The starting design is an antibody Fv that lies across a largely helical face of FliS, a bacterial flagellar secretion chaperone. Its VH loops cover a patch rich in aromatic side chains, while CDR-L1 of VL holds one edge.

FliS sequence: MYTNKSKNLQKYKLTEESSFIVKDKSAVISAILIELKRSMNIVVEKIESTKEWKPSDEDIKLKNTHFTKALTAIYSLQVSLNFDEGGNIALKLFQLYEYCRQQLIKGYSKKVVSGIKKAVEAIVSISEAWQIGVKNAKTA

Starting design: VH: QVQLVQSGAEVKKPGASVKVSCKAFGYNFLRHYIHWVRQAPGQGLEWVGWILPVLNRTNYAQKFQGRVTMTRDTSISTAYMELSRLRSDDTAVYYCARGRLDNLTFDIWGQGTMVTVSS VL: DIQMTQSPSSVSASVGDRVTIACRASESIDLFLNWYQQRPGKAPQLLIYAVDNLESGVPSRFSGSGSGTDFTLTINSLQPEDFATYYCQQSVQVPYTFGGGTKLEIK

Predicted structure:
């Protein structure tokens, strides 16, 4: 019957879309973490190179571009958290990302890199744990 | 539709307290700061403080320390600002605003709540 | 606290004019300068963020410029709907502070 066949097709498509969304979200999170690490490292480098008198316009531009990219990446990570399913882990990750965001803003405005470097270390740890989790899901 | 809807106007006597509500619609209330900003009649904008609903953390301008309390009820996506020991110079429109984390702005504002303090 | 100083406090201009509003911070705020528009009896609305980025739906006749401590909002080819009060705001550190406002009156 057309009705039963149509329902099965819709159910199949929803299942496939859900799987694709989960896989796409995992890959997107991995990419955001990598880009965040890269942008924060560039911000650190350019904070130090633009402290000097008459810093180059190119270095100032790179510092500002990557500061903005880092803020956007942290925001994307924070809005991607699922508190209904993640519970305490999601809350702790949000808290850690908020720490990274605050250290990035403070370091950028005060031209002090130590807090940003600590934030980079935290992001590296998250990125490595995320990569291990993604790899295990694929091999399982 | 992303919006913030505030409670209605209040008339209070000096020494009383007022509690203004701000209900969020169309976005995840937990993940964004709610800022409170006031505007006395014919005057500019003055930041009162923020609450971060997911962590239940607050930060108040020093001018309001000891008189303001910001709370939230996550089950109804509502933030509250309570101001105590009211004075005539607390007469103002009180706004709530969503803090947007990626560009550090107040991108969505409530309609405002007029609080009038008169003897 | 970072003090934000706006000038002028008011300006009268005709439709089609170019209007410039200045904002100065008491210390460097880098790129953390926003502009809000407030129409009479309404809540403020975000106009420009991070010095020169237009919020979605804001006409291209609006522009921002500046860096460090000195910032400018420019309206090219002024329109009747631009009648409002404009506020600059620093978003780098608490307490977040606003300029005193500039009231734009259309002749």
């Amino acid at each position: 019957m057309y009705t039963n066949k149509s329902k099965n097709l819709q159910k199949y498509k929803l299942t496939e879309e859900s799987s694709f969304i989960v896989k796409d979200k995992s890959a997107v999170i991995s990419a955001i973490l990598i880009e965040l690490k890269r942008s924060m490292n560039i911000v650190v480098e350019k904070i130090e190179s633009t402290k000097e008198w008459k810093p180059s316009d190119e270095d100032i531009k790179l510092k500002n571009t990557h500061f903005t990219k880092a803020l956007t990446a942290i925001y994307s990570l924070q809005v991607s958290l699922n508190f209904d399913e993640g519970g305490n882990i999601a809350l702790k990750l949000f808290q850690l990302y908020e720490y990274c965001r605050q250290q990035l803003i403070k370091g950028y405005s005060k031209k002090v890199v130590s807090g940003i470097k600590k934030a980079v270390e935290a992001i590296v740890s998250i990125s490595e744990a995320w990569q291990i989790g993604v790899k295990n899901a694929k091999t399982a | 539709q992303v919006q913030l809807v505030q409670s209605g106007a209040e008339v209070k006597k000096p020494g009383a307290s007022v509690k203004v509500s701000c209900k969020a619609f169309g976005y995840n209330f937990l993940r964004h700061y709610i800022h409170w900003v006031r505007q006395a009649p014919g005057q500019g904008l003055e930041w009162v403080g923020w609450i971060l609903p997911v962590l239940n953390r607050t930060n108040y301008a020093q001018k309001f320390q000891g008189r303001v309390t910001m709370t939230r009820d996550t089950s109804i996506s509502t933030a509250y600002m309570e101001l105590s020991r009211l004075r005539s110079d607390d007469t103002a429109v009180y706004y709530c605003a969503r803090g947007r984390l990626d560009n550090l702005t107040f991108d969505i504002w409530g309609q405002g709540t007029m609080v009038t303090v008169s003897s | 606290d970072i003090q934000m100083t706006q000038s002028p406090s008011s300006v009268s201009a005709s439709v089609g004019d170019r209007v410039t509003i200045a904002c100065r911070a008491s210390e460097s705020i880098d790129l953390f300068l926003n502009w809000y528009q407030q129409r009479p009896g309404k809540a403020p609305q975000l106009l420009i963020y991070a010095v020169d980025n237009l919020e979605s739906g804001v006409p291209s006749r609006f522009s921002g410029s500046g860096s460090g401590t000195d910032f400018t909002l420019t309206i090219n080819s002024l329109q009747p709907e631009d009648f409002a009060t404009y506020y600059c705001q620093q978003s780098v550190q608490v307490p977040y502070t606003f300029g005193g406002g500039t009231k734009l009156e259309i002749k």

The structures and binding effects here are computed, and only experiments could confirm them. Numbering is sequential along each chain, and binder residues are marked VH or VL.

What happens when VH takes V54I, L55T, D102F and L104W together? In that order, the original residues touch FliS at Phe83 and Phe94, at Gln95, at Tyr75, and at Ile105.

The variant scores far below the start and has no reliable pose. The new aromatic rings may crowd CDR-H3, but no single mutation can be blamed.

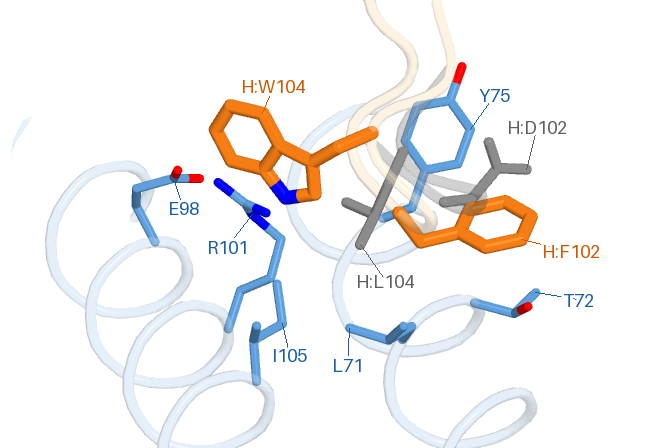
VH D102F and L104W near FliS Tyr75, Arg101 and Ile105, with old side chains gray, new ones orange and target residues blue. Here and below, any dashes link polar atoms that lie close in one sampled model; the text follows the consensus of the predictions, so the two can differ.

How does VL D30S fare alone? This CDR-L1 aspartate rests against FliS Tyr108 and forms a salt bridge with FliS Lys111.

It is predicted to bind far more weakly, and its placement becomes uncertain. Losing the charge pair, with nothing to compensate, probably loosens this edge.

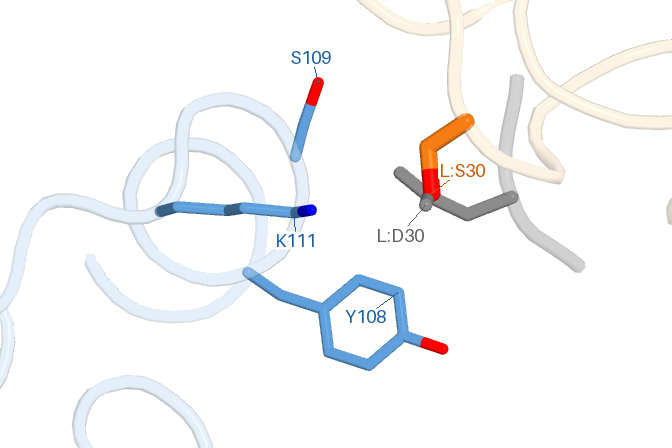
VL D30S beside FliS Tyr108, Ser109 and Lys111.

What about VH Y33K, L52V and L101D with VL D30A? VH Tyr33 hydrogen-bonds to FliS Glu98, VH Leu52 meets FliS Phe94, VH Leu101 lies against FliS Tyr75 and Arg101, and VL Asp30 pairs with FliS Lys111.

By the model, this variant is much less likely to bind than the start. No dependable pose emerges, plausibly because packing and polar contacts are disturbed at once.

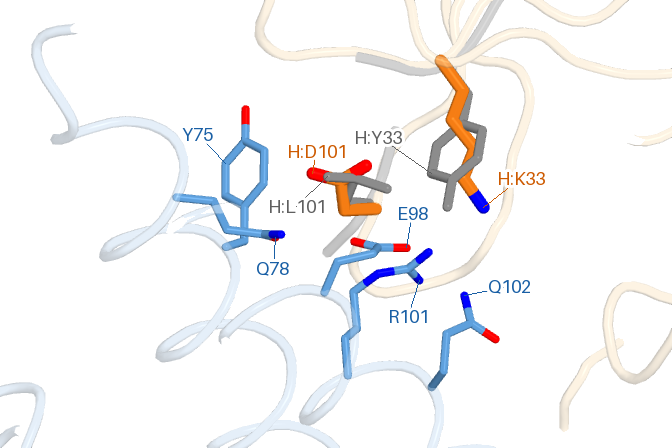
VH Y33K and L101D, laid onto the earlier pose, near FliS Tyr75, Glu98 and Arg101.

What does VH D102P do to CDR-H3, where the aspartate leans on FliS Tyr75?

The variant scores below the start, which remains the current lead. The proline reaches FliS Leu71 as well as Tyr75. VH Arg57 gains contact with FliS Gln95, VL Phe32 with FliS Ile105, and VL Glu27 forms a salt bridge with FliS Lys110, while VL Leu31 leaves FliS Asn64. These changes, mostly gains, do not explain the decline.

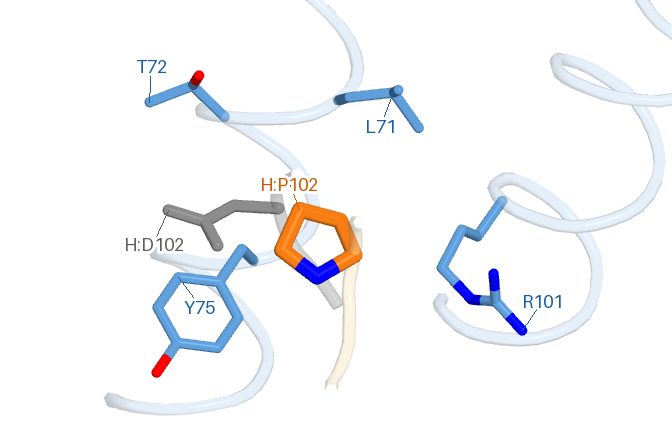
VH D102P beside FliS Leu71, Tyr75 and Arg101.

Suppose VH D102P comes with VH R57K, VH L101P and VL V51T: what then? VH Leu101 and Asp102 both touch FliS Tyr75, and the leucine also meets FliS Arg101. VH Arg57 grazes FliS Gln95, and VL Val51 makes no lasting contact.

Predicted binding is far weaker than for the start, with no settled pose. Consecutive prolines may restrict CDR-H3 to an unsuitable shape.

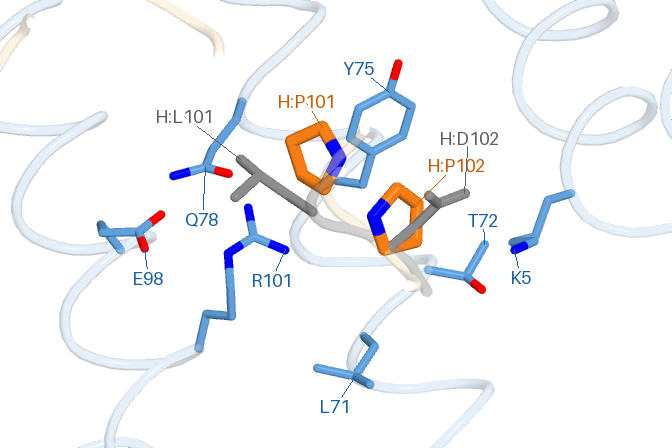
VH L101P and D102P near FliS Leu71, Tyr75 and Arg101.

How do VH D102P and N103Y combine with VL D30S and Q93E? VH Asp102 touches FliS Tyr75, while VH Asn103 has no regular partner. VL Asp30 engages FliS Tyr108 and Lys111, and VL Gln93, in CDR-L3, only brushes FliS Lys110.

This variant scores above the start and becomes the current lead, carrying all four mutations forward. VH Pro102 sits against FliS Leu71 and Tyr75 and makes a backbone hydrogen bond to FliS Arg101. VH Tyr103 also covers FliS Leu71. VL Ser30 touches FliS Tyr108 and Ser109, and VL Glu93 and Glu27 form salt bridges with FliS Lys110. Among other shifts, VH Leu104 moves from FliS Ile105 to Arg101.

VH D102P and VL D30S each hurt alone, so context matters. The added aromatic packing may complement the proline, and the glutamate's charge pair may replace the one lost at FliS Lys111.

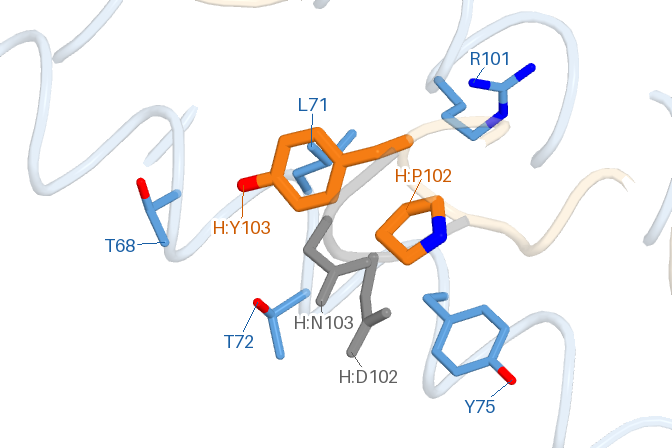
VH D102P and N103Y near FliS Thr68, Leu71, Tyr75 and Arg101.

What follows from VH L55Q, VH P102Q and VL L31W? VH Leu55 covers FliS Phe94 and Gln95, VH Pro102 engages FliS Leu71, Tyr75 and Arg101, and VL Leu31 rests on FliS Tyr108.

The model finds this variant much less likely to bind than the current lead and cannot place it reliably. Polar glutamines may suit these hydrophobic surfaces poorly, and tryptophan may be too bulky.

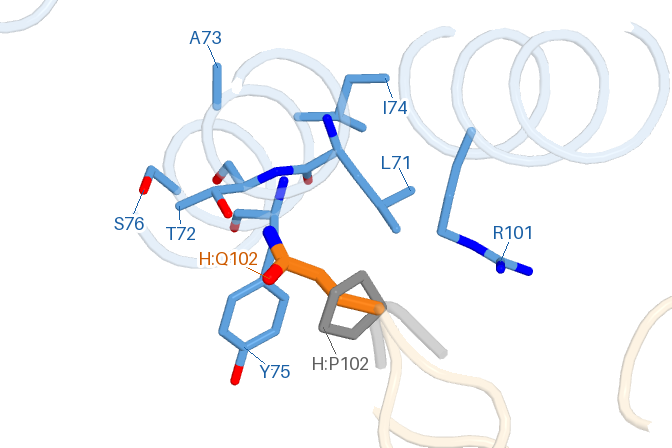
VH P102Q, laid onto the earlier pose, near FliS Leu71, Tyr75 and Arg101.

And VH L101P and P102G with VL L31M? The two VH residues share FliS Tyr75 and Arg101, the proline also touches FliS Leu71, and VL Leu31 meets FliS Tyr108.

The result scores far below the current lead, without a trustworthy pose. Shifting the proline and introducing flexible glycine could reshape CDR-H3 while stripping away packing surface.

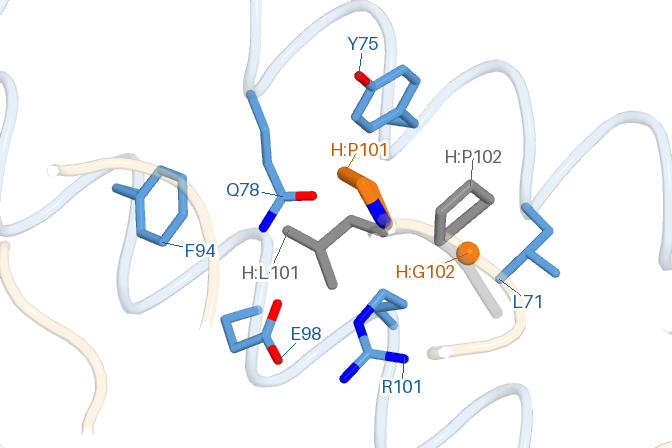
VH L101P and P102G, laid onto the earlier pose, near FliS Leu71, Tyr75 and Arg101.

What is the effect of VH R31Q? This CDR-H1 arginine hydrogen-bonds to the backbone of FliS Gln78, Val79 and Leu81 and lies against FliS Val79 and Phe83.

Predicted binding is about the same, and the current lead keeps its arginine. Glutamine retains the bond to FliS Gln78 and the contact with FliS Phe83, suggesting that a long hydrogen-bond donor can serve here without a charge.

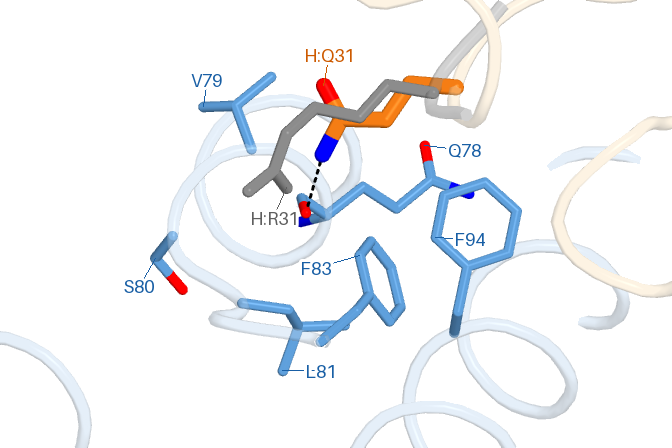
VH R31Q beside FliS Gln78, Val79, Leu81 and Phe83.

How does the design respond to VH L104D, at a CDR-H3 leucine that now lies against FliS Arg101?

The variant is predicted to bind more tightly and becomes the current lead. The aspartate only skims FliS Arg101, so direct contacts explain little. An acid may simply suit the neighbourhood of that positive charge better than leucine does.

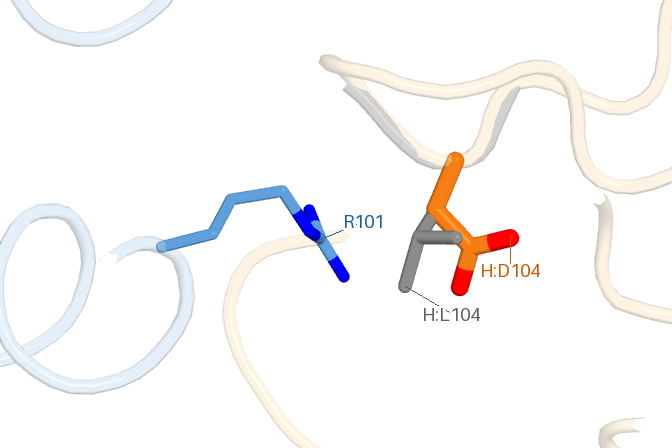
VH L104D beside FliS Arg101.

What happens with VH L101E, which puts an acid where leucine meets FliS Tyr75 and Arg101?

It scores below the current lead. VH Glu101 and Asp104 both form salt bridges with FliS Arg101, but the glutamate also sits near the like charge of FliS Glu98. FliS Tyr75 loses its packing with VH positions 32, 101 and 102, and VL Leu31 leaves FliS Tyr108. Repulsion and lost packing probably outweigh the new charge pairs.

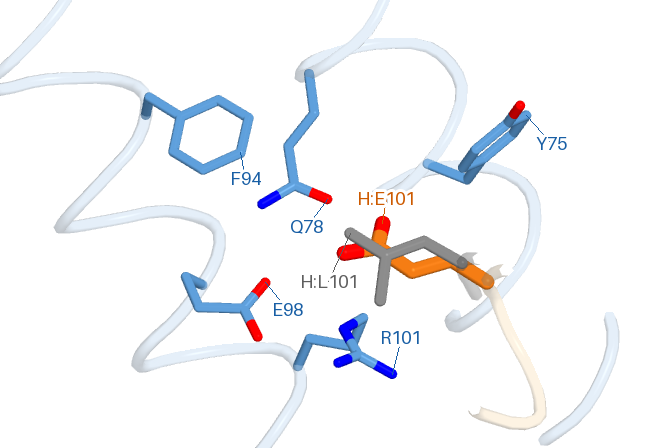
VH L101E among FliS Tyr75, Glu98 and Arg101.

What comes of VH I34M with VL V51T and S91N? These positions lie in CDR-H1, CDR-L2 and CDR-L3, and none touches FliS consistently.

By the model, the variant is more likely to bind, and all three mutations pass into the current lead. The new residues make no steady contact either. An indirect effect on loop shape is possible, but the contacts offer no explanation.

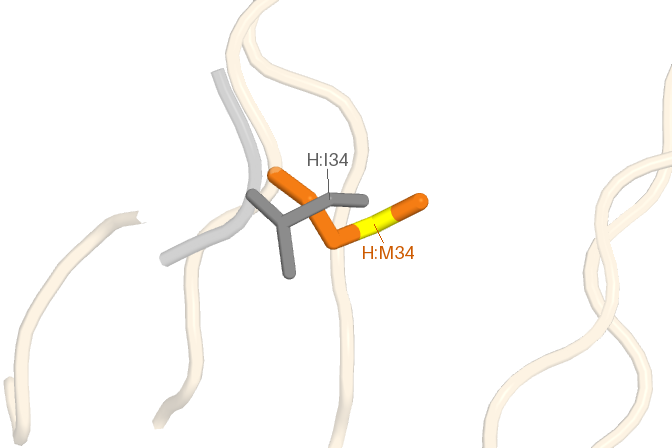
VH I34M, with no FliS residue close enough to be drawn.

Where do VH N28S, L30I and R57K with VL N53K leave the design? VH Leu30 touches FliS Phe83 and VH Arg57 grazes FliS Gln95, while neither asparagine has a lasting partner on the target.

The variant scores about level with the current lead and is not kept. VH Ile30 and Lys57 reproduce the old contacts, as seems reasonable for such conservative replacements, and the other two residues still make none that persist.

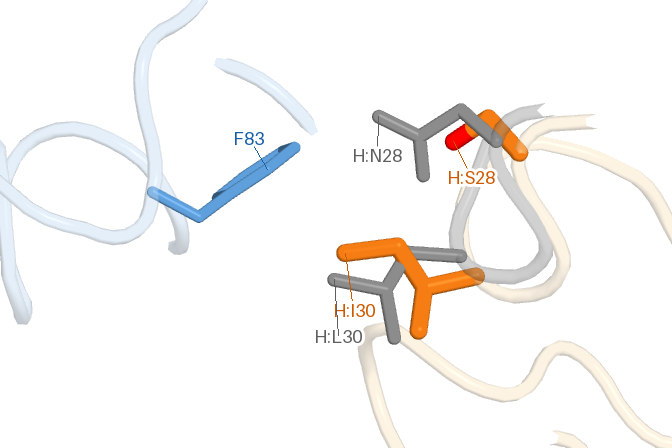
VH L30I and N28S, shown with FliS Phe83.

What does VH L101P do on its own, replacing the leucine that lies against FliS Tyr75 and Arg101?

It is predicted to bind more weakly than the current lead. Proline keeps the contact with FliS Tyr75 but loses Arg101. VH Leu30, Arg31 and Leu52 also lose packing against FliS Phe83, Val79 and Phe94, respectively. A shorter, more rigid residue may shift how the neighbouring loops sit.

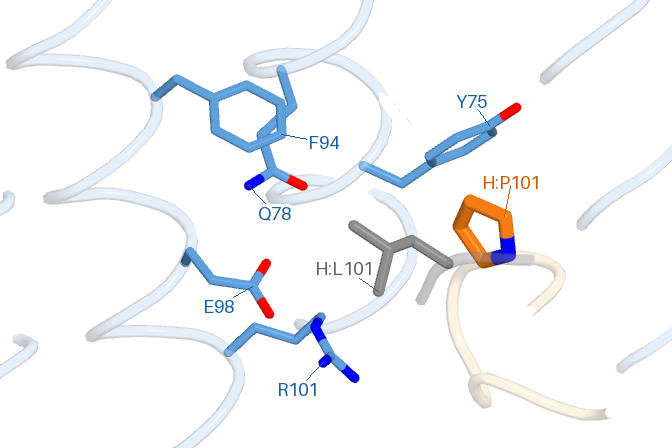
VH L101P near FliS Tyr75, Phe94 and Arg101.

The best design overall carries VH I34M, D102P, N103Y and L104D with VL D30S, V51T, S91N and Q93E. It scores far above the start, and its interface is predicted with confidence.

Final design: VH: QVQLVQSGAEVKKPGASVKVSCKAFGYNFLRHYMHWVRQAPGQGLEWVGWILPVLNRTNYAQKFQGRVTMTRDTSISTAYMELSRLRSDDTAVYYCARGRLPYDTFDIWGQGTMVTVSS VL: DIQMTQSPSSVSASVGDRVTIACRASESISLFLNWYQQRPGKAPQLLIYATDNLESGVPSRFSGSGSGTDFTLTINSLQPEDFATYYCQQNVEVPYTFGGGTKLEIK

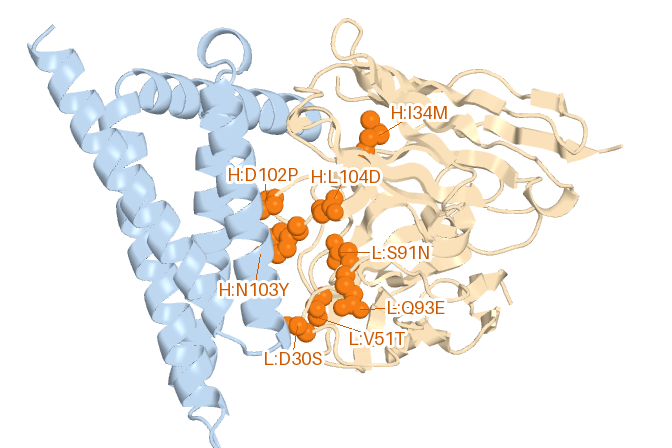
The final complex, with FliS pale blue, the binder pale orange and side chains that differ from the start as orange spheres.

The predictions favor a hydrophobic CDR-H3 surface over FliS Leu71 and Tyr75: leucine at VH 101, then proline and tyrosine at VH 102 and 103, with aspartate at VH 104 near FliS Arg101. They also favor an acid on VL facing FliS Lys110 or Lys111. The gain from VH Pro102 and Tyr103 and VL Ser30 and Glu93 appears only as a set, so these are best kept together.

Around that core, the modelled interface uses aliphatic side chains at VH 30, 52, 54 and 55 against FliS Phe83 and Phe94, a long hydrogen-bond donor at VH 31, and VH Tyr33 bonded to FliS Glu98 and Gln102. VL Leu31 and Phe32 supply hydrophobic cover around FliS Tyr108. The predictions disfavor an acid or proline at VH 101, removing the VL 30 acid without compensation, and combinations that put polar residues on the hydrophobic patches.